Student: What catches my eye at this site is a phenylalanine on a target helix, with several binder side chains pressed against it. The target is a DarT domain-containing protein from Nitrobacteraceae, and the binder is a 70-residue minibinder. Here are the sequences.
Target: MNLDVFLAKVRASKQFNYFYHFTDKANLASIRERGILSTSELRRLGIFDKVRTGGDANSLQSDIQTGTDKYVCLCFTNNHPMSFRASERGIDPVYLSINPEIIKLPGVMITNAASNQGGVVKQAAEIALDELHLDPIYSWIDWTHHPEARDHRILAEKYEVLVPKNVAVGYIVAGL
Starting binder: NDEEEARFEIKRNRLIRILLDLKEEFGLSSDQAEGIYEAFVIYIQYIGSDNYDELKAMVREKAKEVHENQ

This is the structural model for those sequences.
Amino acid sequence: MNLDVFLAKVRASKQFNYFYHFTDKANLASIRERGILSTSELRRLGIFDKVRTGGDANSLQSDIQTGTDKYVCLCFTNNHPMSFRASERGIDPVYLSINPEIIKLPGVMITNAASNQGGVVKQAAEIALDELHLDPIYSWIDWTHHPEARDHRILAEKYEVLVPKNVAVGYIVAGL
Amino acid sequence: NDEEEARFEIKRNRLIRILLDLKEEFGLSSDQAEGIYEAFVIYIQYIGSDNYDELKAMVREKAKEVHENQ
């Protein structure tokens, strides 16, 4: 899918007009100063221990094993299941709204599932957008009476946009 | 749009609080509680902010059902 065609769909959406990043409220000061950094960048700068990651030890190890640690992970909706798991661990989650134009940056990848799971392929955005089922995100459907449509939406909420290295502050539209 | 996203964030945080309390009350596993969360978080996108008591009752009934089927 042409990225301008995709971005027109996002802008026309009544439900979701941004990409979304969840984080702990404690990280907002660092984000205002440095933007959202990948865990690889946090380690390279020696500040990984100064931020609160949303993942547990298994998740962080899986990020490294899959190369996901080199990316900032964004969601298509402001409702990724990891936000509940983070809350169980006492993380105070907030979602930042991210300008979807960021999809045009070099090296942006997309996955059709949590990117740190084995077997999940990272694809270039234009290729992945042709293969993803985006209607569960951008079209209104009566989810309460259609279990199969709900299941498709639950899967689509796990799609990820992977931005190499960092998300600059200028891409953060709301939540700071 | 920004107002709808802010309202959804409030509803989601209420759902999380309700579910964490019910998880403890009914002794649910994290996997069971996450399954209930997934079922309701889509629903709350489409309900009004004044339906909190109704949401709590619906989540409680589901938590009770999951507990009874352990």
Which residues meet around that ring?

Tutor: The ring is the target's Phe84. The binder's Ile16, Leu19 and Leu20 on helix 1 and Ala33 and Tyr37 on helix 2 pack against it. Charges flank it: binder Lys23 pairs with target Glu88, and binder Asp31 and Glu34 pair with target Arg85. Keep in mind that every structure here is modelled, and each effect on binding is a computer model's estimate, not a laboratory measurement.

Student: Start with F8M/V41I/I42K. Phe8 packs on target Asn78 and Asn79, Val41 on Asn79, and Ile42 on Trp143, Arg150, Arg153 and Ile154. If this mutant were adopted, would it be worth keeping?

Tutor: No, predicted binding declines sharply, so the template stays. The model finds no reliable placement for the new side chains. Lysine at 42 probably sits poorly beside two target arginines, but three mutations came together and the blame can't be divided.

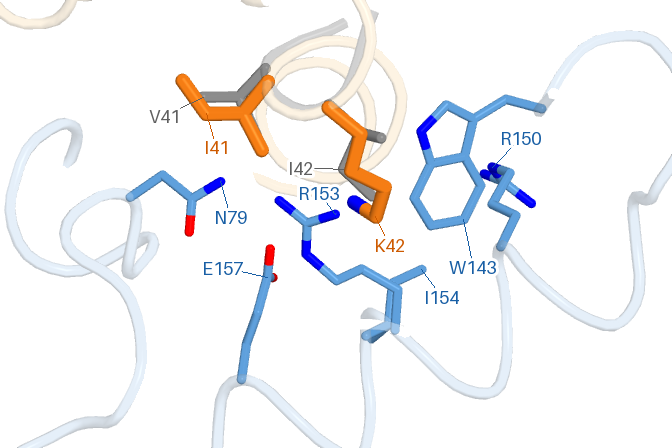
Close-up of I42K and V41I near target Asn79, Trp143, Arg150, Arg153, Ile154 and Glu157, with old side chains gray, new ones orange and target residues blue. Throughout, dashed lines are the polar contacts of just the one model drawn; the text goes by what most predictions agree on, which may be fewer bonds.

Student: Next, L20K/I42E/Y46S. Leu20 packs on Phe84 and Glu88, and Ile42 fills the same patch as before. Tyr46, also on helix 2, packs on target Gln15 and Trp143 and hydrogen-bonds to both. Would binding suffer?

Tutor: Yes, badly, according to the prediction, and the template is unchanged. Again the new contacts can't be read with confidence. A likely factor is the loss of nonpolar surface at 20 and 42 and of an aromatic ring at 46, though the shares are unknown.

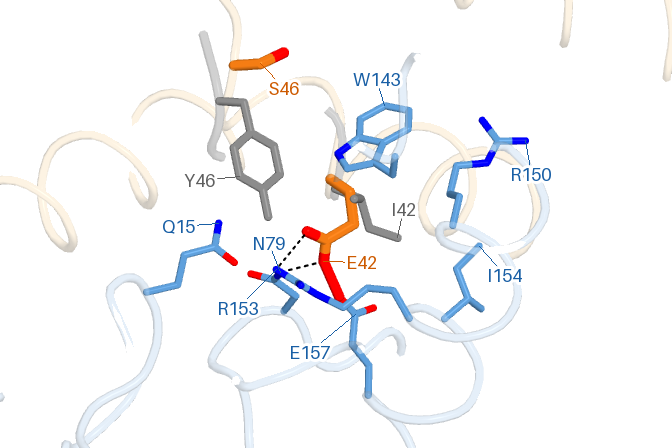
Close-up of I42E and Y46S near target Gln15, Trp143, Arg150, Arg153 and Ile154.

Student: How does F8S/K23Y/Q45M compare with the template in affinity? Phe8 touches Asn78 and Asn79, Lys23 forms its salt bridge with Glu88, and Gln45 hydrogen-bonds to target Arg153.

Tutor: It is expected to fall short, plainly though not drastically, so nothing carries forward. The modelled pose is too uncertain to show what replaces those contacts. Tyrosine at 23 has no positive charge to offer Glu88, which may contribute to the loss.

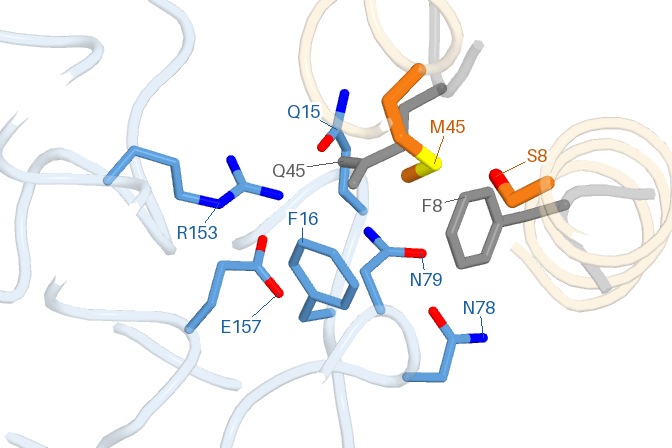
Close-up of Q45M and F8S near target Phe16, Asn78, Asn79 and Arg153.

Student: Now a single mutation, L19F. Leu19 sits on helix 1 and packs on Phe84. Can a larger ring there be regarded as beneficial?

Tutor: No, the model rates it detrimental, by a plain margin, and Leu19 stays. This time the effect belongs to one mutation. Phenylalanine is nonpolar too, so greasiness alone isn't enough; its bulk may be the trouble, but without a dependable pose that remains a guess.

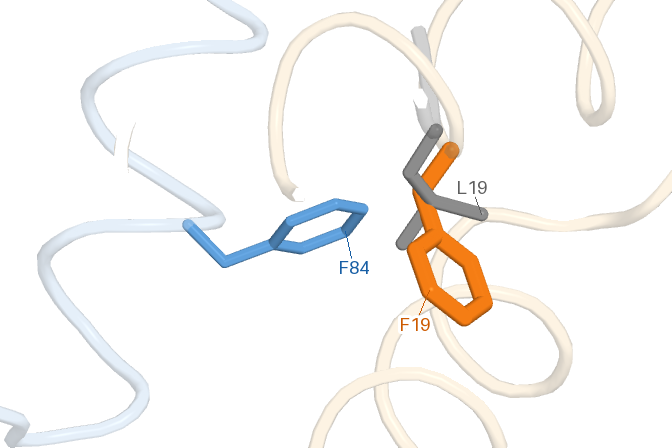
Close-up of L19F beside target Phe84.

Student: Is E9D/L19F/Y46F tolerated without loss of affinity? Glu9 only grazes target Val94 and Tyr95, Leu19 packs on Phe84, and Tyr46 has its contacts with Gln15 and Trp143.

Tutor: No, affinity is predicted to drop plainly, and the template holds. L19F is already unfavorable alone, so it may account for part of this. Phe46 keeps a ring but lacks tyrosine's hydroxyl, so it can't make the side-chain hydrogen bonds. The model gives no firm view of the new contacts.

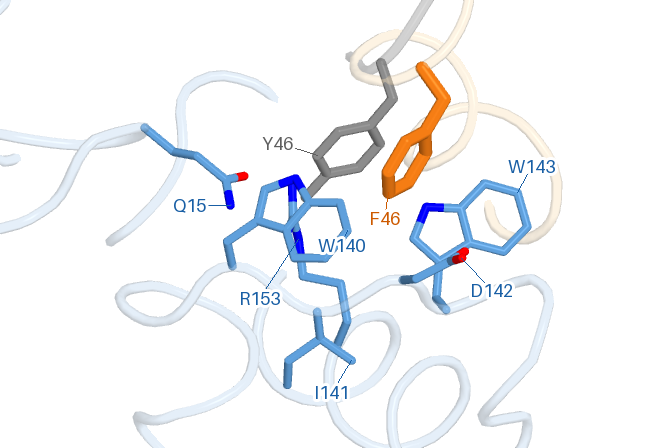
Close-up of Y46F near target Gln15, Trp140, Ile141, Trp143 and Arg153.

Student: Consider E5W/S30E/V41L. Glu5 packs on target Tyr18 and Tyr20 and hydrogen-bonds to Tyr20 and Ser97. Ser30, on helix 2, hydrogen-bonds to Glu88, and Val41 packs on Asn79. Would this mutant be worth keeping?

Tutor: No, a large decline is predicted, and all three mutations are dropped. The new side chains can't be placed with confidence. Glutamate at 30 would probably bring a negative charge towards Glu88, which is also negative, but the trial doesn't isolate that effect.

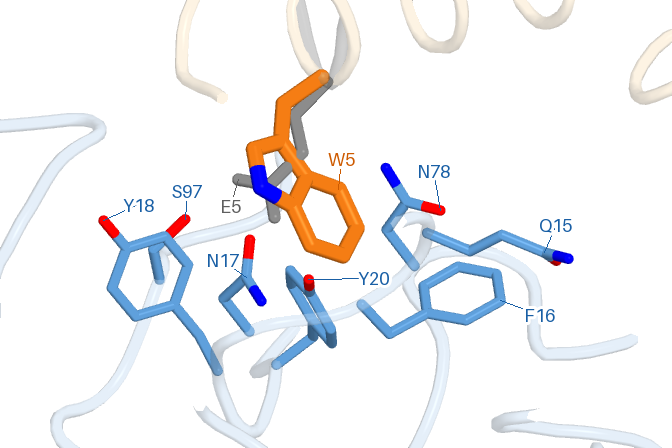
Close-up of E5W, laid onto the earlier design's pose, near target Tyr18, Tyr20, Asn78 and Ser97.

Student: If Q45R/Y46R/M58A were made, would binding suffer? Gln45 hydrogen-bonds to Arg153, Tyr46 contacts Gln15 and Trp143, and Met58, on helix 3, has no steady target contact.

Tutor: No, binding is predicted to improve, by a plain margin, and the mutant becomes the template. Arg45 now packs on target Phe16 and hydrogen-bonds to Asn78. Arg46 packs on Trp140 and Trp143 and hydrogen-bonds to the backbone of Ile141. Long side chains that both pack and hydrogen-bond probably suit these loops, though the three mutations aren't separated. Ala58 still touches nothing steadily.

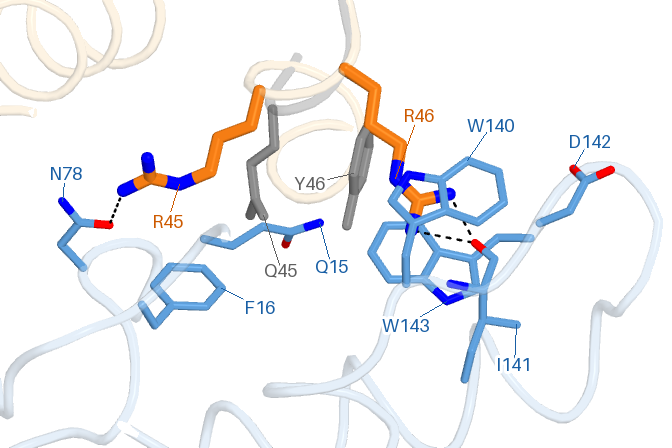
Close-up of Y46R and Q45R near target Phe16, Asn78, Trp140, Ile141 and Trp143.

Student: On that new template, how does R12V/I16R/E34A compare? Arg12 hydrogen-bonds to the backbone of target Asn78 and packs on Tyr95. Ile16 packs on Phe84, and Glu34 packs on Pro81 and Arg85 with a salt bridge to Arg85.

Tutor: It is forecast to fall far short, so the template keeps all three residues. No trustworthy new pose emerges. Val12 can't make a side-chain hydrogen bond and Ala34 can't form a salt bridge, so lost polar pairing is a reasonable suspect, shared with the charge placed at 16.

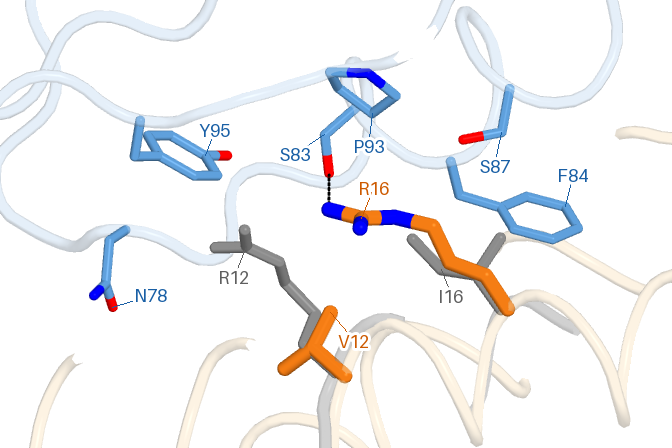
Close-up of I16R and R12V near target Asn78, Phe84 and Tyr95.

Student: Then R12S by itself: can it be regarded as beneficial? It replaces the same arginine, with its contacts to Asn78 and Tyr95.

Tutor: No, it is predicted to be strongly detrimental, and Arg12 remains. Here the large loss belongs to position 12 alone. Serine is polar but short, so it probably can't supply both the reach and the packing of arginine. The model leaves its actual contacts unclear.

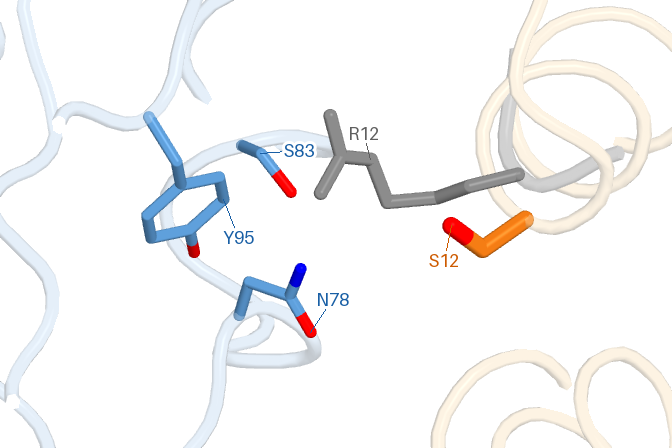
Close-up of R12S, laid onto the earlier design's pose, near target Asn78 and Tyr95.

Student: Is E9S/D21A/K56L tolerated? Glu9 just brushes Tyr95, while Asp21 on helix 1 and Lys56 on helix 3 have no steady target contact.

Tutor: Yes, and predicted affinity even improves, plainly enough to make this the template. None of the new residues touches the target steadily. Elsewhere, Ile42 gains packing on target Ile154 and Glu157, and Arg45 gains a hydrogen bond to the backbone of Gln15. Why these mutations would bring that about, the contacts don't say.

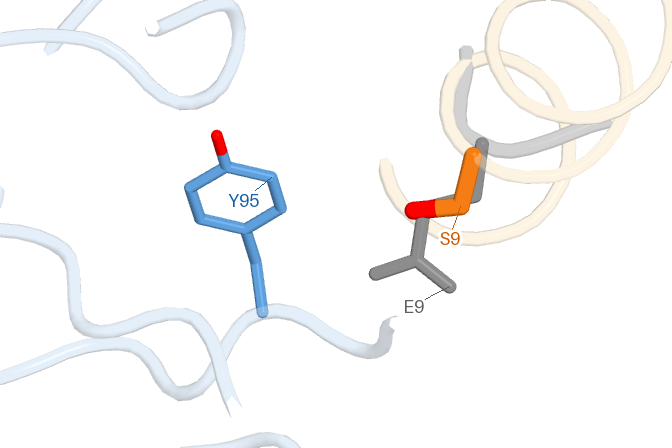
Close-up of E9S near target Tyr95.

Student: Would D2V/N13I/R45L be worth adopting? Asp2 and Asn13, both on helix 1, lightly touch target Ala174 and Pro93. Arg45 packs on Phe16 and hydrogen-bonds to Asn78 and the backbone of Gln15.

Tutor: No, binding is predicted to decline greatly, and the template stands. Val2 packs on target Tyr18 and Ile13 on Pro93, so there is new nonpolar contact. Leu45 still packs on Phe16 but makes neither hydrogen bond. That polar loss may outweigh the gains, although the mutations were only tested together.

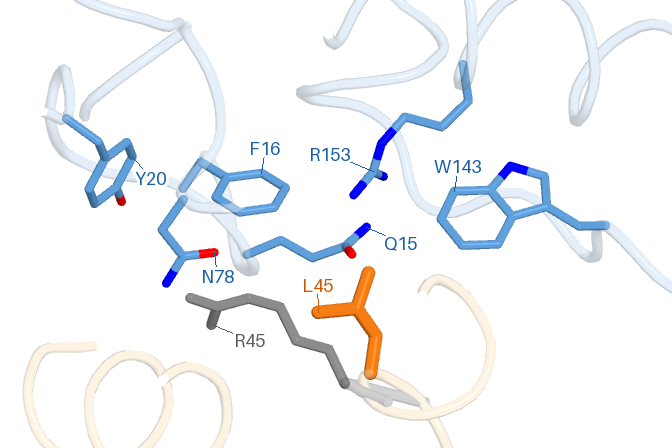
Close-up of R45L near target Gln15, Phe16 and Asn78.

Student: What about S30D alone? Ser30 hydrogen-bonds to Glu88. Would binding suffer?

Tutor: Yes, the model expects a plain loss, so Ser30 is retained. Asp30 packs on Glu88 but places like charges close together, and the hydrogen bond is gone. Repulsion between two negative groups is the likely reason. Arg45 gains packing on Gln15, which evidently doesn't compensate.

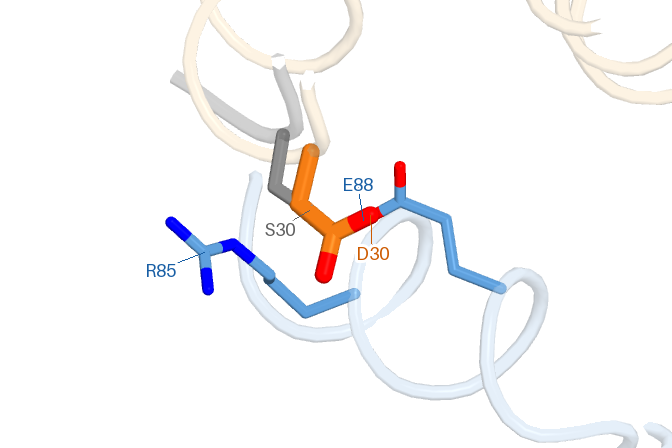
Close-up of S30D near target Arg85 and Glu88.

Student: How does I42M/Y43H/R46F measure up? Ile42 packs on Trp143, Arg153, Ile154 and Glu157, and its neighbor Tyr43 packs on Trp143. Arg46 packs on Trp140 and Trp143 and hydrogen-bonds to the backbone of Ile141, though it lies near the like-charged Arg153.

Tutor: It is predicted to rank far below the template, which doesn't change. Met42 now packs only on Arg150 and Arg153, His43 merely grazes target Thr144, and Phe46 packs on Gln15 and Trp140. All three lose their contact with Trp143. That shared loss is a plausible cause, with no way to apportion it.

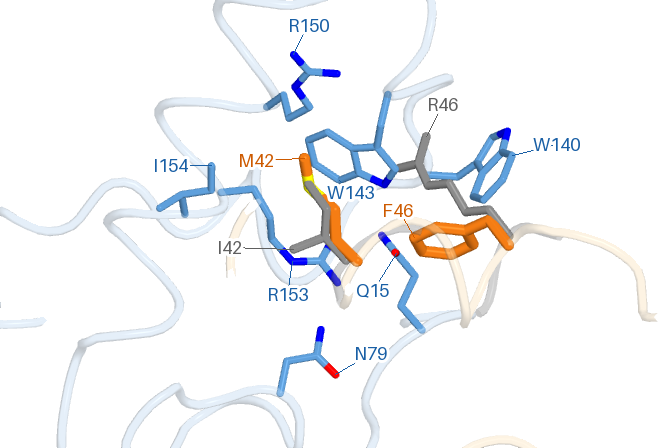
Close-up of I42M and R46F near target Gln15, Trp140, Trp143, Arg150, Arg153 and Ile154.

Student: Can N13K/L19N/S30A be regarded as beneficial? Asn13 barely meets Pro93, Leu19 packs on Phe84, and Ser30 hydrogen-bonds to Glu88.

Tutor: No, the prediction is strongly detrimental, and none of it is kept. The new contacts can't be resolved. Asn19 would set a polar group against Phe84, and Ala30 has no side-chain hydrogen bond to give Glu88. Either could contribute.

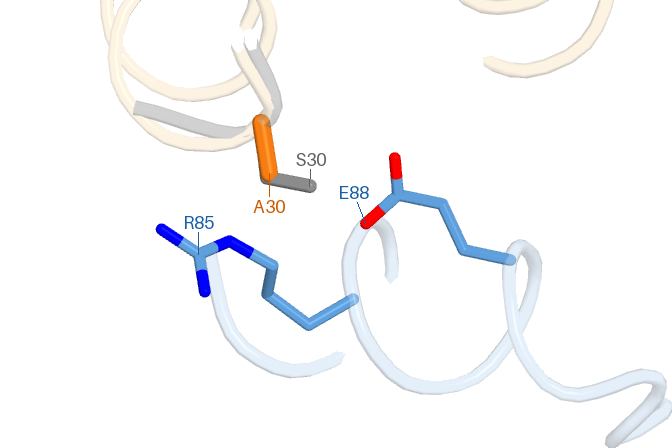
Close-up of S30A near target Arg85 and Glu88.

Student: Is I10R tolerated? Ile10 is on helix 1 and has no steady target contact.

Tutor: Yes, and affinity is predicted to improve plainly, so Arg10 joins the template. It doesn't touch the target steadily either. The only listed change is that Arg46 no longer lies close to the like-charged Arg153. That may help a little, but the contacts don't really explain the gain.

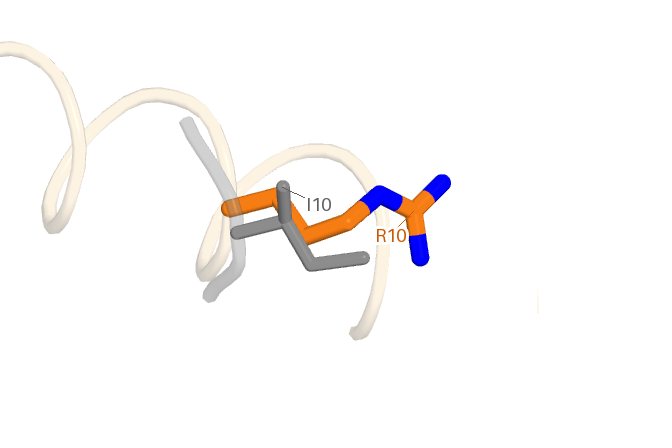
Close-up of I10R on binder helix 1, with no target residue near enough to be drawn.

Student: So which design ends up on top?

Tutor: The I10R mutant, which also carries Q45R/Y46R/M58A and E9S/D21A/K56L. It is predicted to bind far better than the starting design.
Final binder: NDEEEARFSRKRNRLIRILLALKEEFGLSSDQAEGIYEAFVIYIRRIGSDNYDELLAAVREKAKEVHENQ

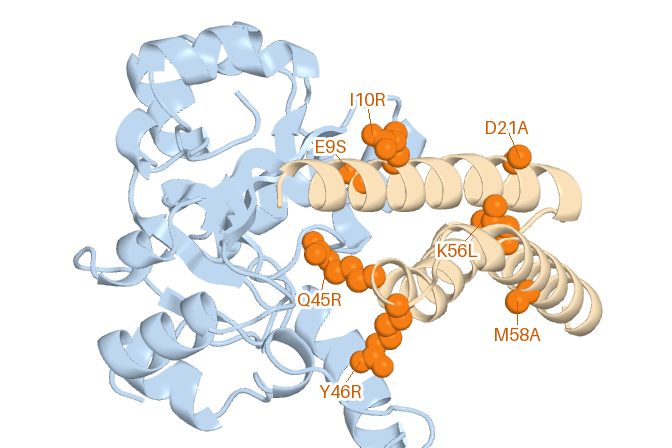
The whole final complex, with the target pale blue, the binder pale orange, and side chains that differ from the start shown as orange spheres.

Student: What does this target want from a binder, then?

Tutor: The predictions favor a nonpolar patch around Phe84, built from Ile16, Leu19, Leu20, Ala33 and Tyr37. At 19, leucine is preferred to phenylalanine even when that mutation is tested alone. Charges at 16 and 20 appear only in losing groups.

Around that patch, keep the charge pairs: Lys23 with Glu88, Asp31 and Glu34 with Arg85, and Glu38 with Lys158. Positions 31 and 38 were never varied, so their case rests on contacts alone. Position 30 favors a small, neutral serine that can hydrogen-bond to Glu88; avoid an acid there.

Arg12 has the firmest support, since serine alone costs a great deal. It wants length and a hydrogen bond to the backbone of Asn78. Positions 45 and 46 favor arginines that pack and hydrogen-bond along the loops, and 42 favors isoleucine against Trp143 and Ile154. The evidence at these three comes only from grouped mutations, so hold it more loosely.

Finally, don't ignore residues away from the interface. I10R is predicted to help without touching the target, a reminder that contacts don't explain everything.